The surface this binder covers is a patch of helices and loops on a phage tail protein from Sphingomonadaceae, possibly one domain of a longer chain. Leucines, a methionine and a proline give it nonpolar ground, while serines, an asparagine and exposed backbone offer hydrogen bonds. The binder is an 82-residue minibinder with four helices.

Target: MTDATTIDLRTVTLDTPVMRGEQTIASLQVRKPHGGELRGLSLSALLNLEYVALETLLTRVTIPPLIKQEVASLDPSDLIQLGSEIMDFLLPKAAKEALSPNG

Starting binder: MSERTRENLRENKMQRRMLRRFYRWLRENGMSFKDYVRMIVGEDGEESPEELEARAEADAKEFEEMMEAVEEIDEEEERRAA

Structure prediction before any mutation:
Amino acid sequence: MTDATTIDLRTVTLDTPVMRGEQTIASLQVRKPHGGELRGLSLSALLNLEYVALETLLTRVTIPPLIKQEVASLDPSDLIQLGSEIMDFLLPKAAKEALSPNG
Amino acid sequence: MSERTRENLRENKMQRRMLRRFYRWLRENGMSFKDYVRMIVGEDGEESPEELEARAEADAKEFEEMMEAVEEIDEEEERRAA
Repeated sequence: MTDATTIDLRTVTLDTPVMRGEQTIASLQVRKPHGGELRGLSLSALLNLEYVALETLLTRVTIPPLIKQEVASLDPSDLIQLGSEIMDFLLPKAAKEALSPNG
Repeated sequence: MSERTRENLRENKMQRRMLRRFYRWLRENGMSFKDYVRMIVGEDGEESPEELEARAEADAKEFEEMMEAVEEIDEEEERRAA
């Protein structure tokens, strides 16, 4: 049985839940992308929170996986929050610690 | 760099702070953004060294443009606050 704690996950509570038929997705998890999943994506575009880059990556790393149409309907604040979690995975720990609220 | 992207940078102070600290971290570690791209995207063995270099170079150019915009926006805010 694989230990789930070996996968770095970030939980994001959505300000505007995603409606998927009978399901309401009020929160979702973002996992750390593997290098292969970044293939074809611009790292600078992701760091700049550019929509097309975020859309592509979010369909790959969200749990449950969002589809592009769902990403397109995200509340802007939720999109930015998800992008921030991706940036957090992509930046070195030292840069992230410098941005902690205690600074 | 698009006007929409620049507007997003202007509106997101936390993003700009994160980017500035990351840029400083690169310099403190003697690492270029190209080096960082290679490290993160790295060693699947699926890209030739030349292909990875071309990609990292393109990303680095976009990153430098972004950081120039970040600096300009920060200066604008500083002058408005004065």

All structures and binding changes here come from a computational model that judges predicted interfaces, and none is measured. Each round mutates the best design so far, which we call the template, and is compared with it.

With D59->N in round 1, affinity for the target will probably decrease. The binder's D59, in helix 4, hydrogen-bonds to the target's S42 and the backbone of L43, and the variant cannot be placed reliably. Asparagine is similar in size but uncharged, and swaps an acceptor oxygen for a donor group, so the site likely prefers a carboxylate. The template stays.

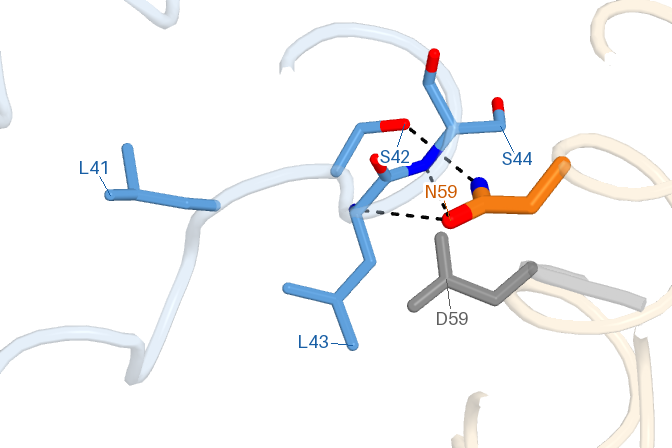
D59->N beside target S42 and L43, with the old side chain gray, the new one orange and target residues blue. Here and below, any dashes link polar atoms that lie close in one sampled model; only those that persist from model to model count as bonds in the text.

Benchmarked against the template, round 2's T5->L + W25->Y + I40->S + E62->I ranks lower for predicted binding. In the template, T5 touches the target's N48, W25 lies against its P92 and A94, I40 grazes its L90, and E62 hydrogen-bonds to its S44. The variant has no dependable placement, and we cannot tell which mutation is responsible. None is kept.

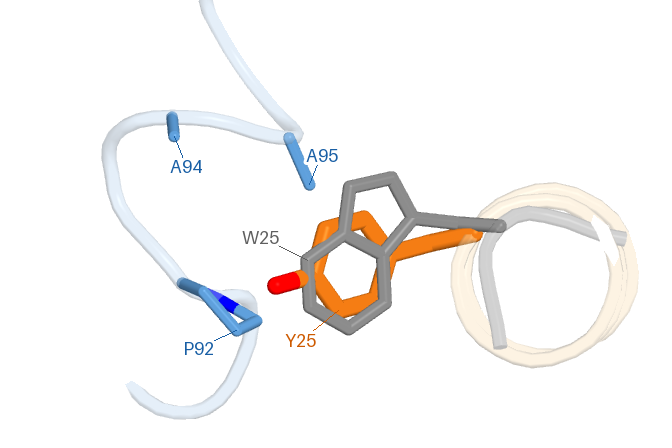
W25->Y with target P92, A94 and A95.

The predicted verdict on E62->A in round 3 is improved binding. This helix 4 glutamate hydrogen-bonds to the target's S44, which alanine hardly reaches. Losing a bond can plausibly pay: alanine favors helices, and it removes a negative charge close to the binder's own D59. The variant becomes the template.

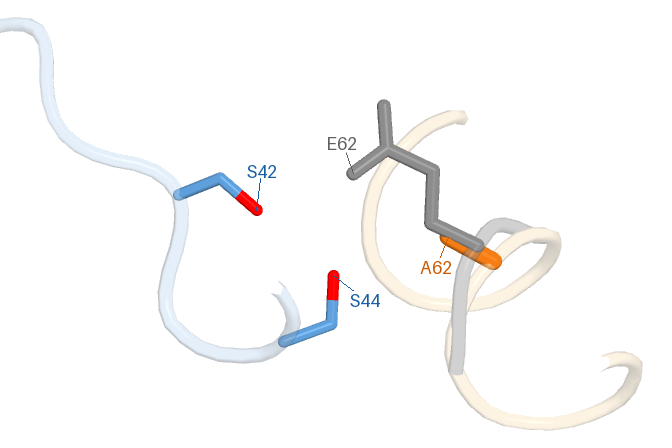
E62->A near target S42 and S44.

Once T5->A is introduced in round 4, the modelled interaction persists about as before. In helix 1, threonine touches the target's N48, whereas alanine touches its E50. One small contact replaces another, suggesting that little depends on the threonine. The template is unchanged.

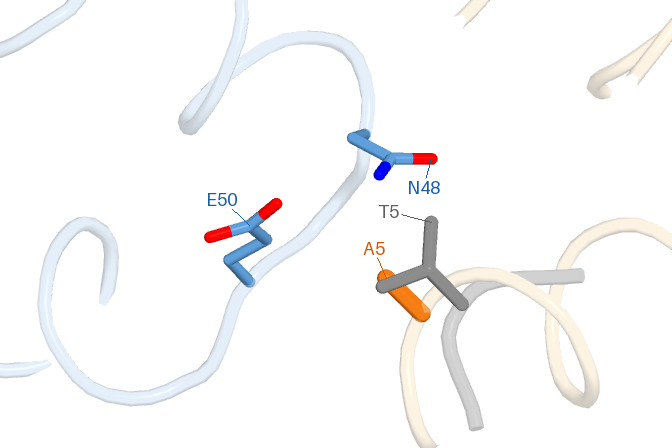
T5->A with target N48 and E50.

In the event of F33->L, round 5, affinity will probably fall. The binder's F33, in helix 3, spreads its ring across the target's L43, S44 and L47, and the leucine variant finds no trustworthy pose. Leucine is also nonpolar, so the shortfall is likely one of reach and shape. Phenylalanine stays.

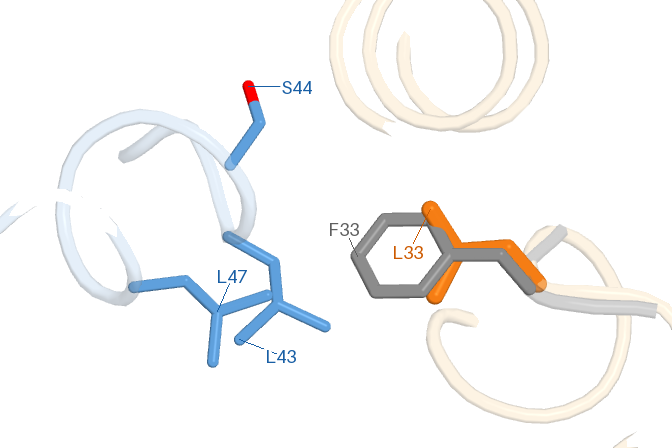
F33->L against target L43, S44 and L47.

Set against the template, L19->K + R21->Q in round 6 ranks lower for computed binding. Both sit in helix 2, where L19 rests on the target's L47 and R21 skims its A94, A95, E97 and A98. The variant's position is uncertain. A charged lysine at a leucine contact is the natural suspect, though the pair does not isolate it. Both are dropped.

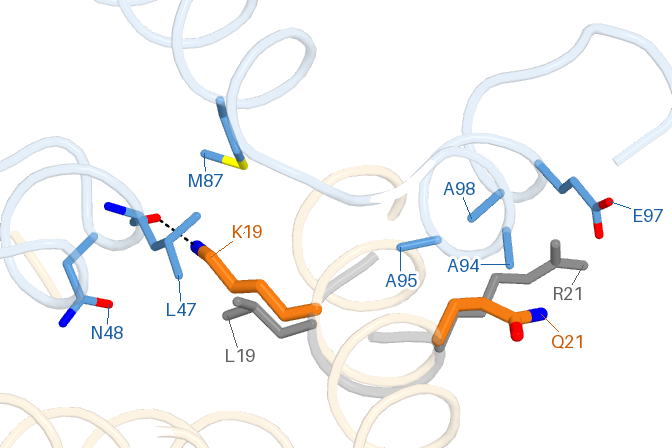
L19->K + R21->Q with target L47, M87 and the stretch around A95.

For W25->Y + V41->R in round 7, the predicted verdict is worsened binding. Tyrosine keeps the tryptophan's contact with the target's P92 and adds L91 and A95. Arginine, in helix 3, trades valine's contact with the target's L38 for a hydrogen bond to the backbone of its L41. The binder shifts: its R21 gains a salt bridge to the target's D88, but its M18 leaves the target's L91 and L99. New polar contacts may not repay disturbed packing, and the template stands.

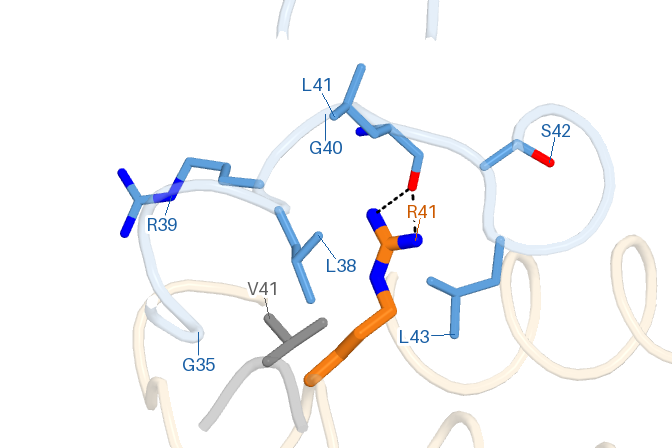
V41->R near target L38 and L41.

Once round 8 brings in T5->A + Q15->I + I40->M + R55->L, the interaction is predicted to strengthen. The backbone of A5 hydrogen-bonds to the target's N48. In helix 2, I15 gives up glutamine's bond to the target's L47 backbone and nestles against N48 and L49. In helix 3, M40 settles on the target's L90, which isoleucine only grazed. In helix 4, L55 loses arginine's bond to the target's L41 backbone. The binder's N8 and L9 also engage the target's N48.

Better nonpolar fit and a more closely seated helix 1 may explain the gain. T5->A was neutral alone, but we cannot divide the credit further. All four enter the template.

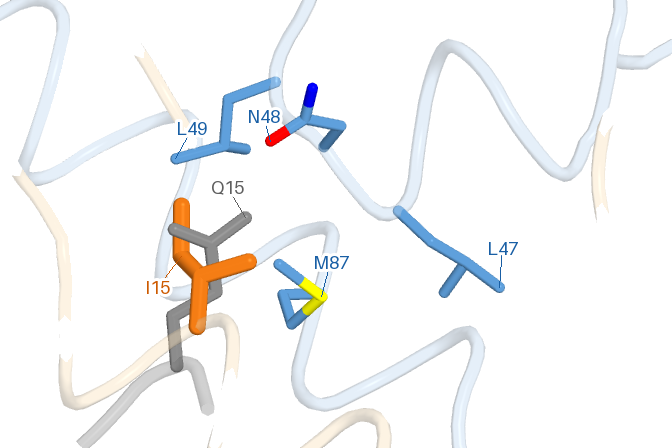
Q15->I with target L47, N48, L49 and M87.

With Y36->L + D44->L in round 9, affinity will probably drop sharply. The binder's Y36, in helix 3, lies against the target's L43 and P92 and hydrogen-bonds to its L90 backbone, while the binder's loop residue D44 touches the target's H34. No reliable complex emerges. Leucine can replace neither tyrosine's reach nor its hydroxyl, a plausible cause, although D44->L may contribute. Neither is kept.

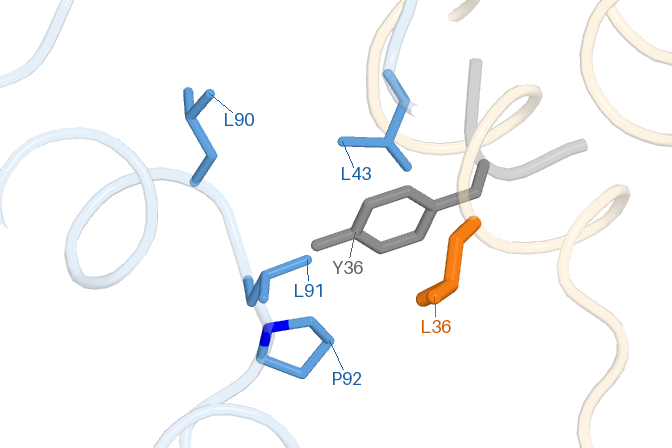
Y36->L with target L43, L90, L91 and P92.

Compared with the template, round 10's I15->Y + M18->E + R24->N + E47->W ranks far lower for predicted binding. Beforehand, I15 meets the target's N48 and L49, M18 covers its M87 and L91, and the binder's E47 forms a salt bridge with the target's R39. R24 has no lasting contact. The variant cannot be positioned with confidence. A charge at 18 and extra bulk at 15 are both plausible liabilities, and the set is discarded.

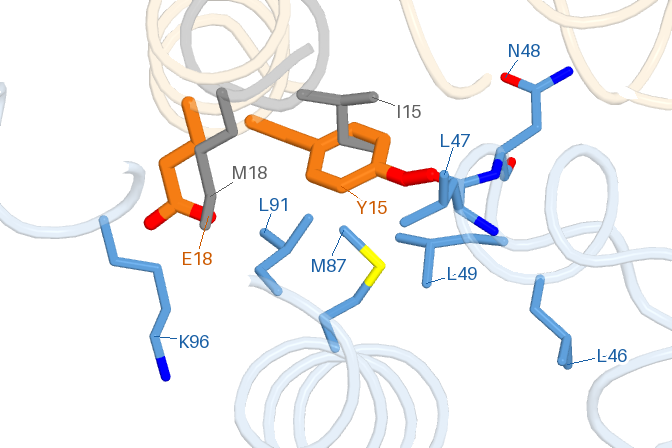
I15->Y + M18->E near target N48, L49, M87 and L91.

The computed verdict on V41->A in round 11 is weaker binding. The binder's valine only brushes the target's G35 and L38, and alanine retains just the touch on G35. So small a change explains little, though valine may help close the nonpolar edge of the interface. It stays.

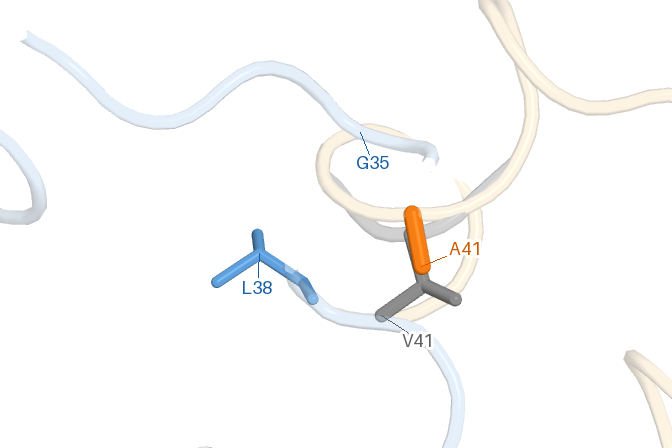
V41->A beside target G35 and L38.

Once F22->Y is made in round 12, the modelled interaction weakens greatly. The binder's F22, in helix 2, sits among the target's L47, L91 and P92. Tyrosine hydrogen-bonds to the target's backbone at M87, L90 and L91, but leaves P92, and the whole binder moves. Its M18 loses the target's L91, its R21 loses A98, and its M40 loses L90. Accommodating the hydroxyl apparently costs more than the new bonds return, so we keep phenylalanine.

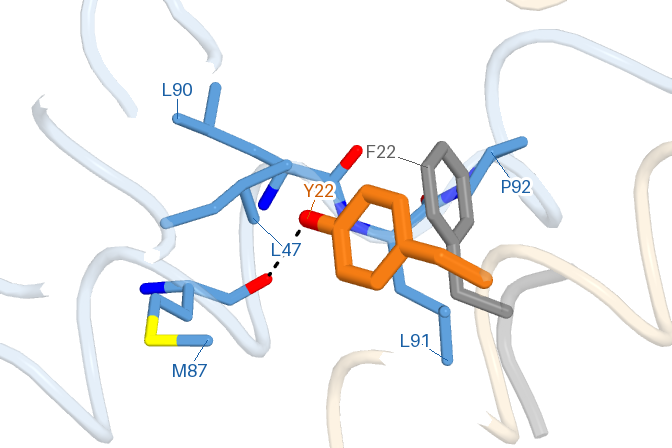
F22->Y with target L47, M87, L90, L91 and P92, the old binder laid onto the new pose.

In the event of F33->L + V37->I, round 13, affinity will probably decrease steeply. The binder's L33 loses the target's L47 and scarcely meets its L43 and S44. Although larger than valine, I37 also makes poorer contact with the target's L43. A few contacts appear elsewhere, but the binder's F63 leaves the target's S44. As in round 5, leucine seems unable to fill the ring's place, and the template holds.

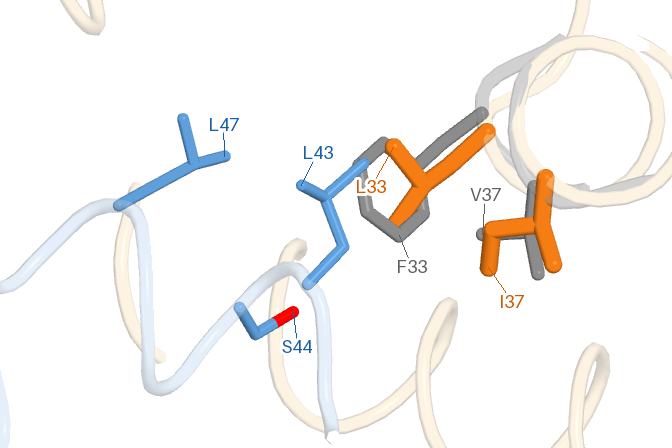
F33->L + V37->I against target L43, S44 and L47.

Benchmarked against the template, N8->R + R38->K + E46->A + I73->E in round 14 ranks about equally for predicted binding. In helix 1, arginine exchanges asparagine's hydrogen bonds to the target's N48 for contact with N48 and E50. Binder positions 38 and 73 have no steady target contact, and 46 only skims the target's R39 either way. These peripheral changes seem tolerated together, but are not carried forward.

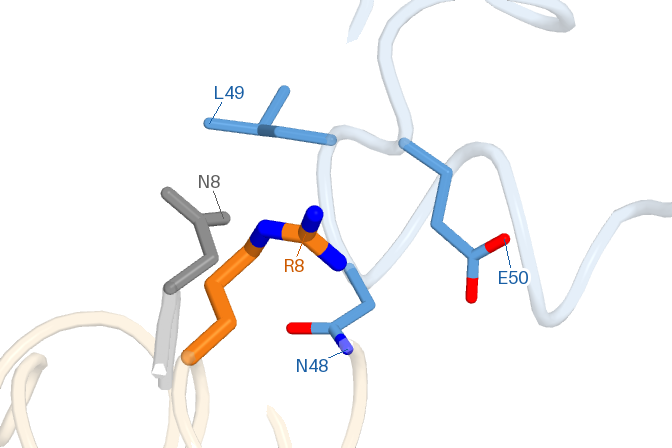
N8->R with target N48, L49 and E50.

For M1->R + I15->V + F22->L + D59->N in round 15, the predicted verdict is much worse binding. The binder's M1 hardly meets the target, but I15 and F22 supply nonpolar contacts that smaller residues may not fill. D59 now bonds to the target's S42 and S44 and the backbone of L43 and S44. The variant has no credible placement. D59->N was unfavorable alone, though the others may add to the loss, and the template stays.

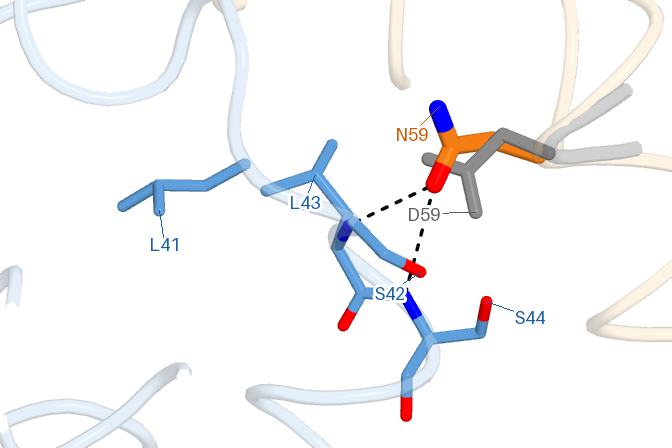
D59->N with target S42, L43 and S44.

Once N8->Q + E47->T is introduced in round 16, the interaction is predicted to strengthen greatly. Asparagine bonds to the side chain and backbone of the target's N48, whereas the longer glutamine lies along N48 and bonds to the backbone of both N48 and L49. In the binder's loop, T47 gives up the salt bridge to the target's R39. Elsewhere, the binder's F22 gains the target's A95, its V41 regains L38, and its E43 bonds to H34. Glutamine's reach or a freer loop could improve the seating, and both mutations join the template.

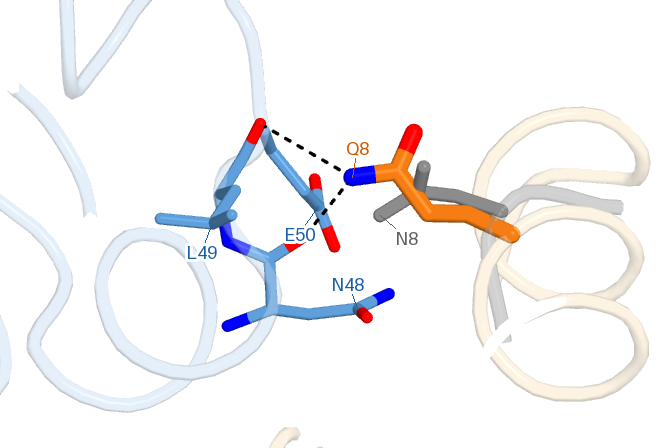
N8->Q with target N48, L49 and E50.

With Q8->L + F63->M in round 17, affinity will probably fall a long way. Leucine touches the target's E50 but cannot make glutamine's bonds to the N48 and L49 backbone. In helix 4, methionine meets the target's S44, as phenylalanine did. The binder's M14 also loses the target's L99, and its E43 loses H34. Since arginine was tolerated at position 8, the site may prefer a polar residue, though F63->M could share the blame. Neither is kept.

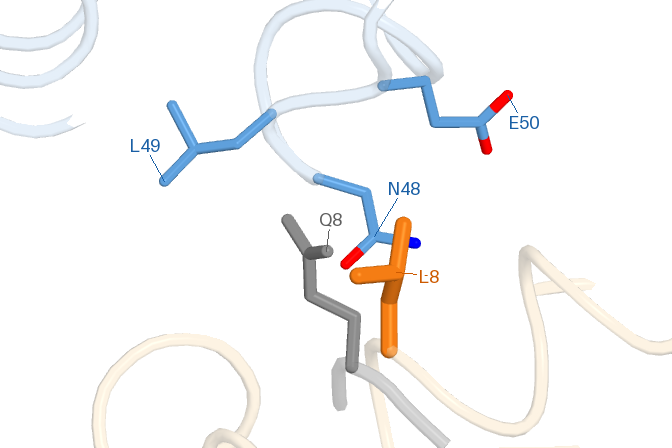
Q8->L with target N48, L49 and E50.

Measured against the template's prediction, M66->L in round 18 ranks lower for binding. This helix 4 methionine touches the target's S44, and leucine touches both S44 and N48. The contacts do not account for the decline, and methionine stays.

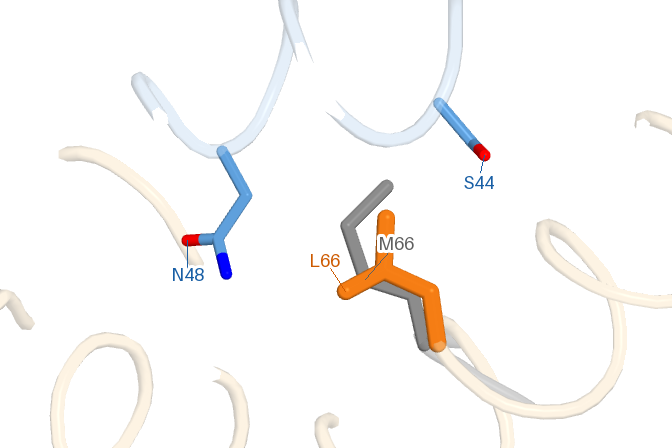
M66->L near target S44 and N48.

The best design overall is the template from round 16, carrying T5->A + N8->Q + Q15->I + I40->M + E47->T + R55->L + E62->A. Its interface is modelled with confidence, and its predicted binding is far better than the starting binder's.

Final binder: MSERAREQLRENKMIRRMLRRFYRWLRENGMSFKDYVRMMVGEDGETSPEELEALAEADAKAFEEMMEAVEEIDEEEERRAA

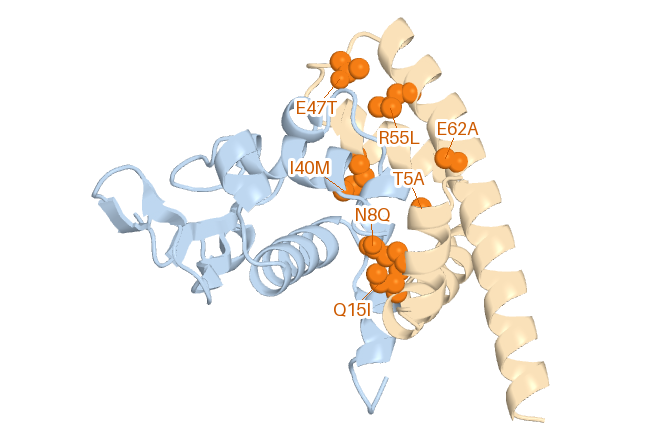
The final complex, target pale blue and binder pale orange, with side chains that differ from the start as orange spheres.

The predictions favor a closely fitted nonpolar center. They want phenylalanine at binder position 22, among the target's L47, L91 and P92, and at 33, over its L43 and S44. Single mutations also support valine at binder position 41, methionine at 66, and alanine in place of glutamate at 62. With less certainty, since they changed only in groups, the binder's I15, M18, L19, W25, V37 and M40 appear suited to the surrounding nonpolar surface.

Around that center, the predictions favor polar groups that meet the target's backbone: an aspartate at binder position 59 for the target's S42 to S44 and, on evidence from combined mutations, a tyrosine at 36 for its L90 and a glutamine at 8 for its N48 and L49. They disfavor removing the charge at 59, shrinking the ring at 33 and adding a hydroxyl at 22, and they caution against charges at 18 and 19. An extra hydrogen bond or salt bridge is not predicted to help when it comes with a binder displaced from its nonpolar contacts.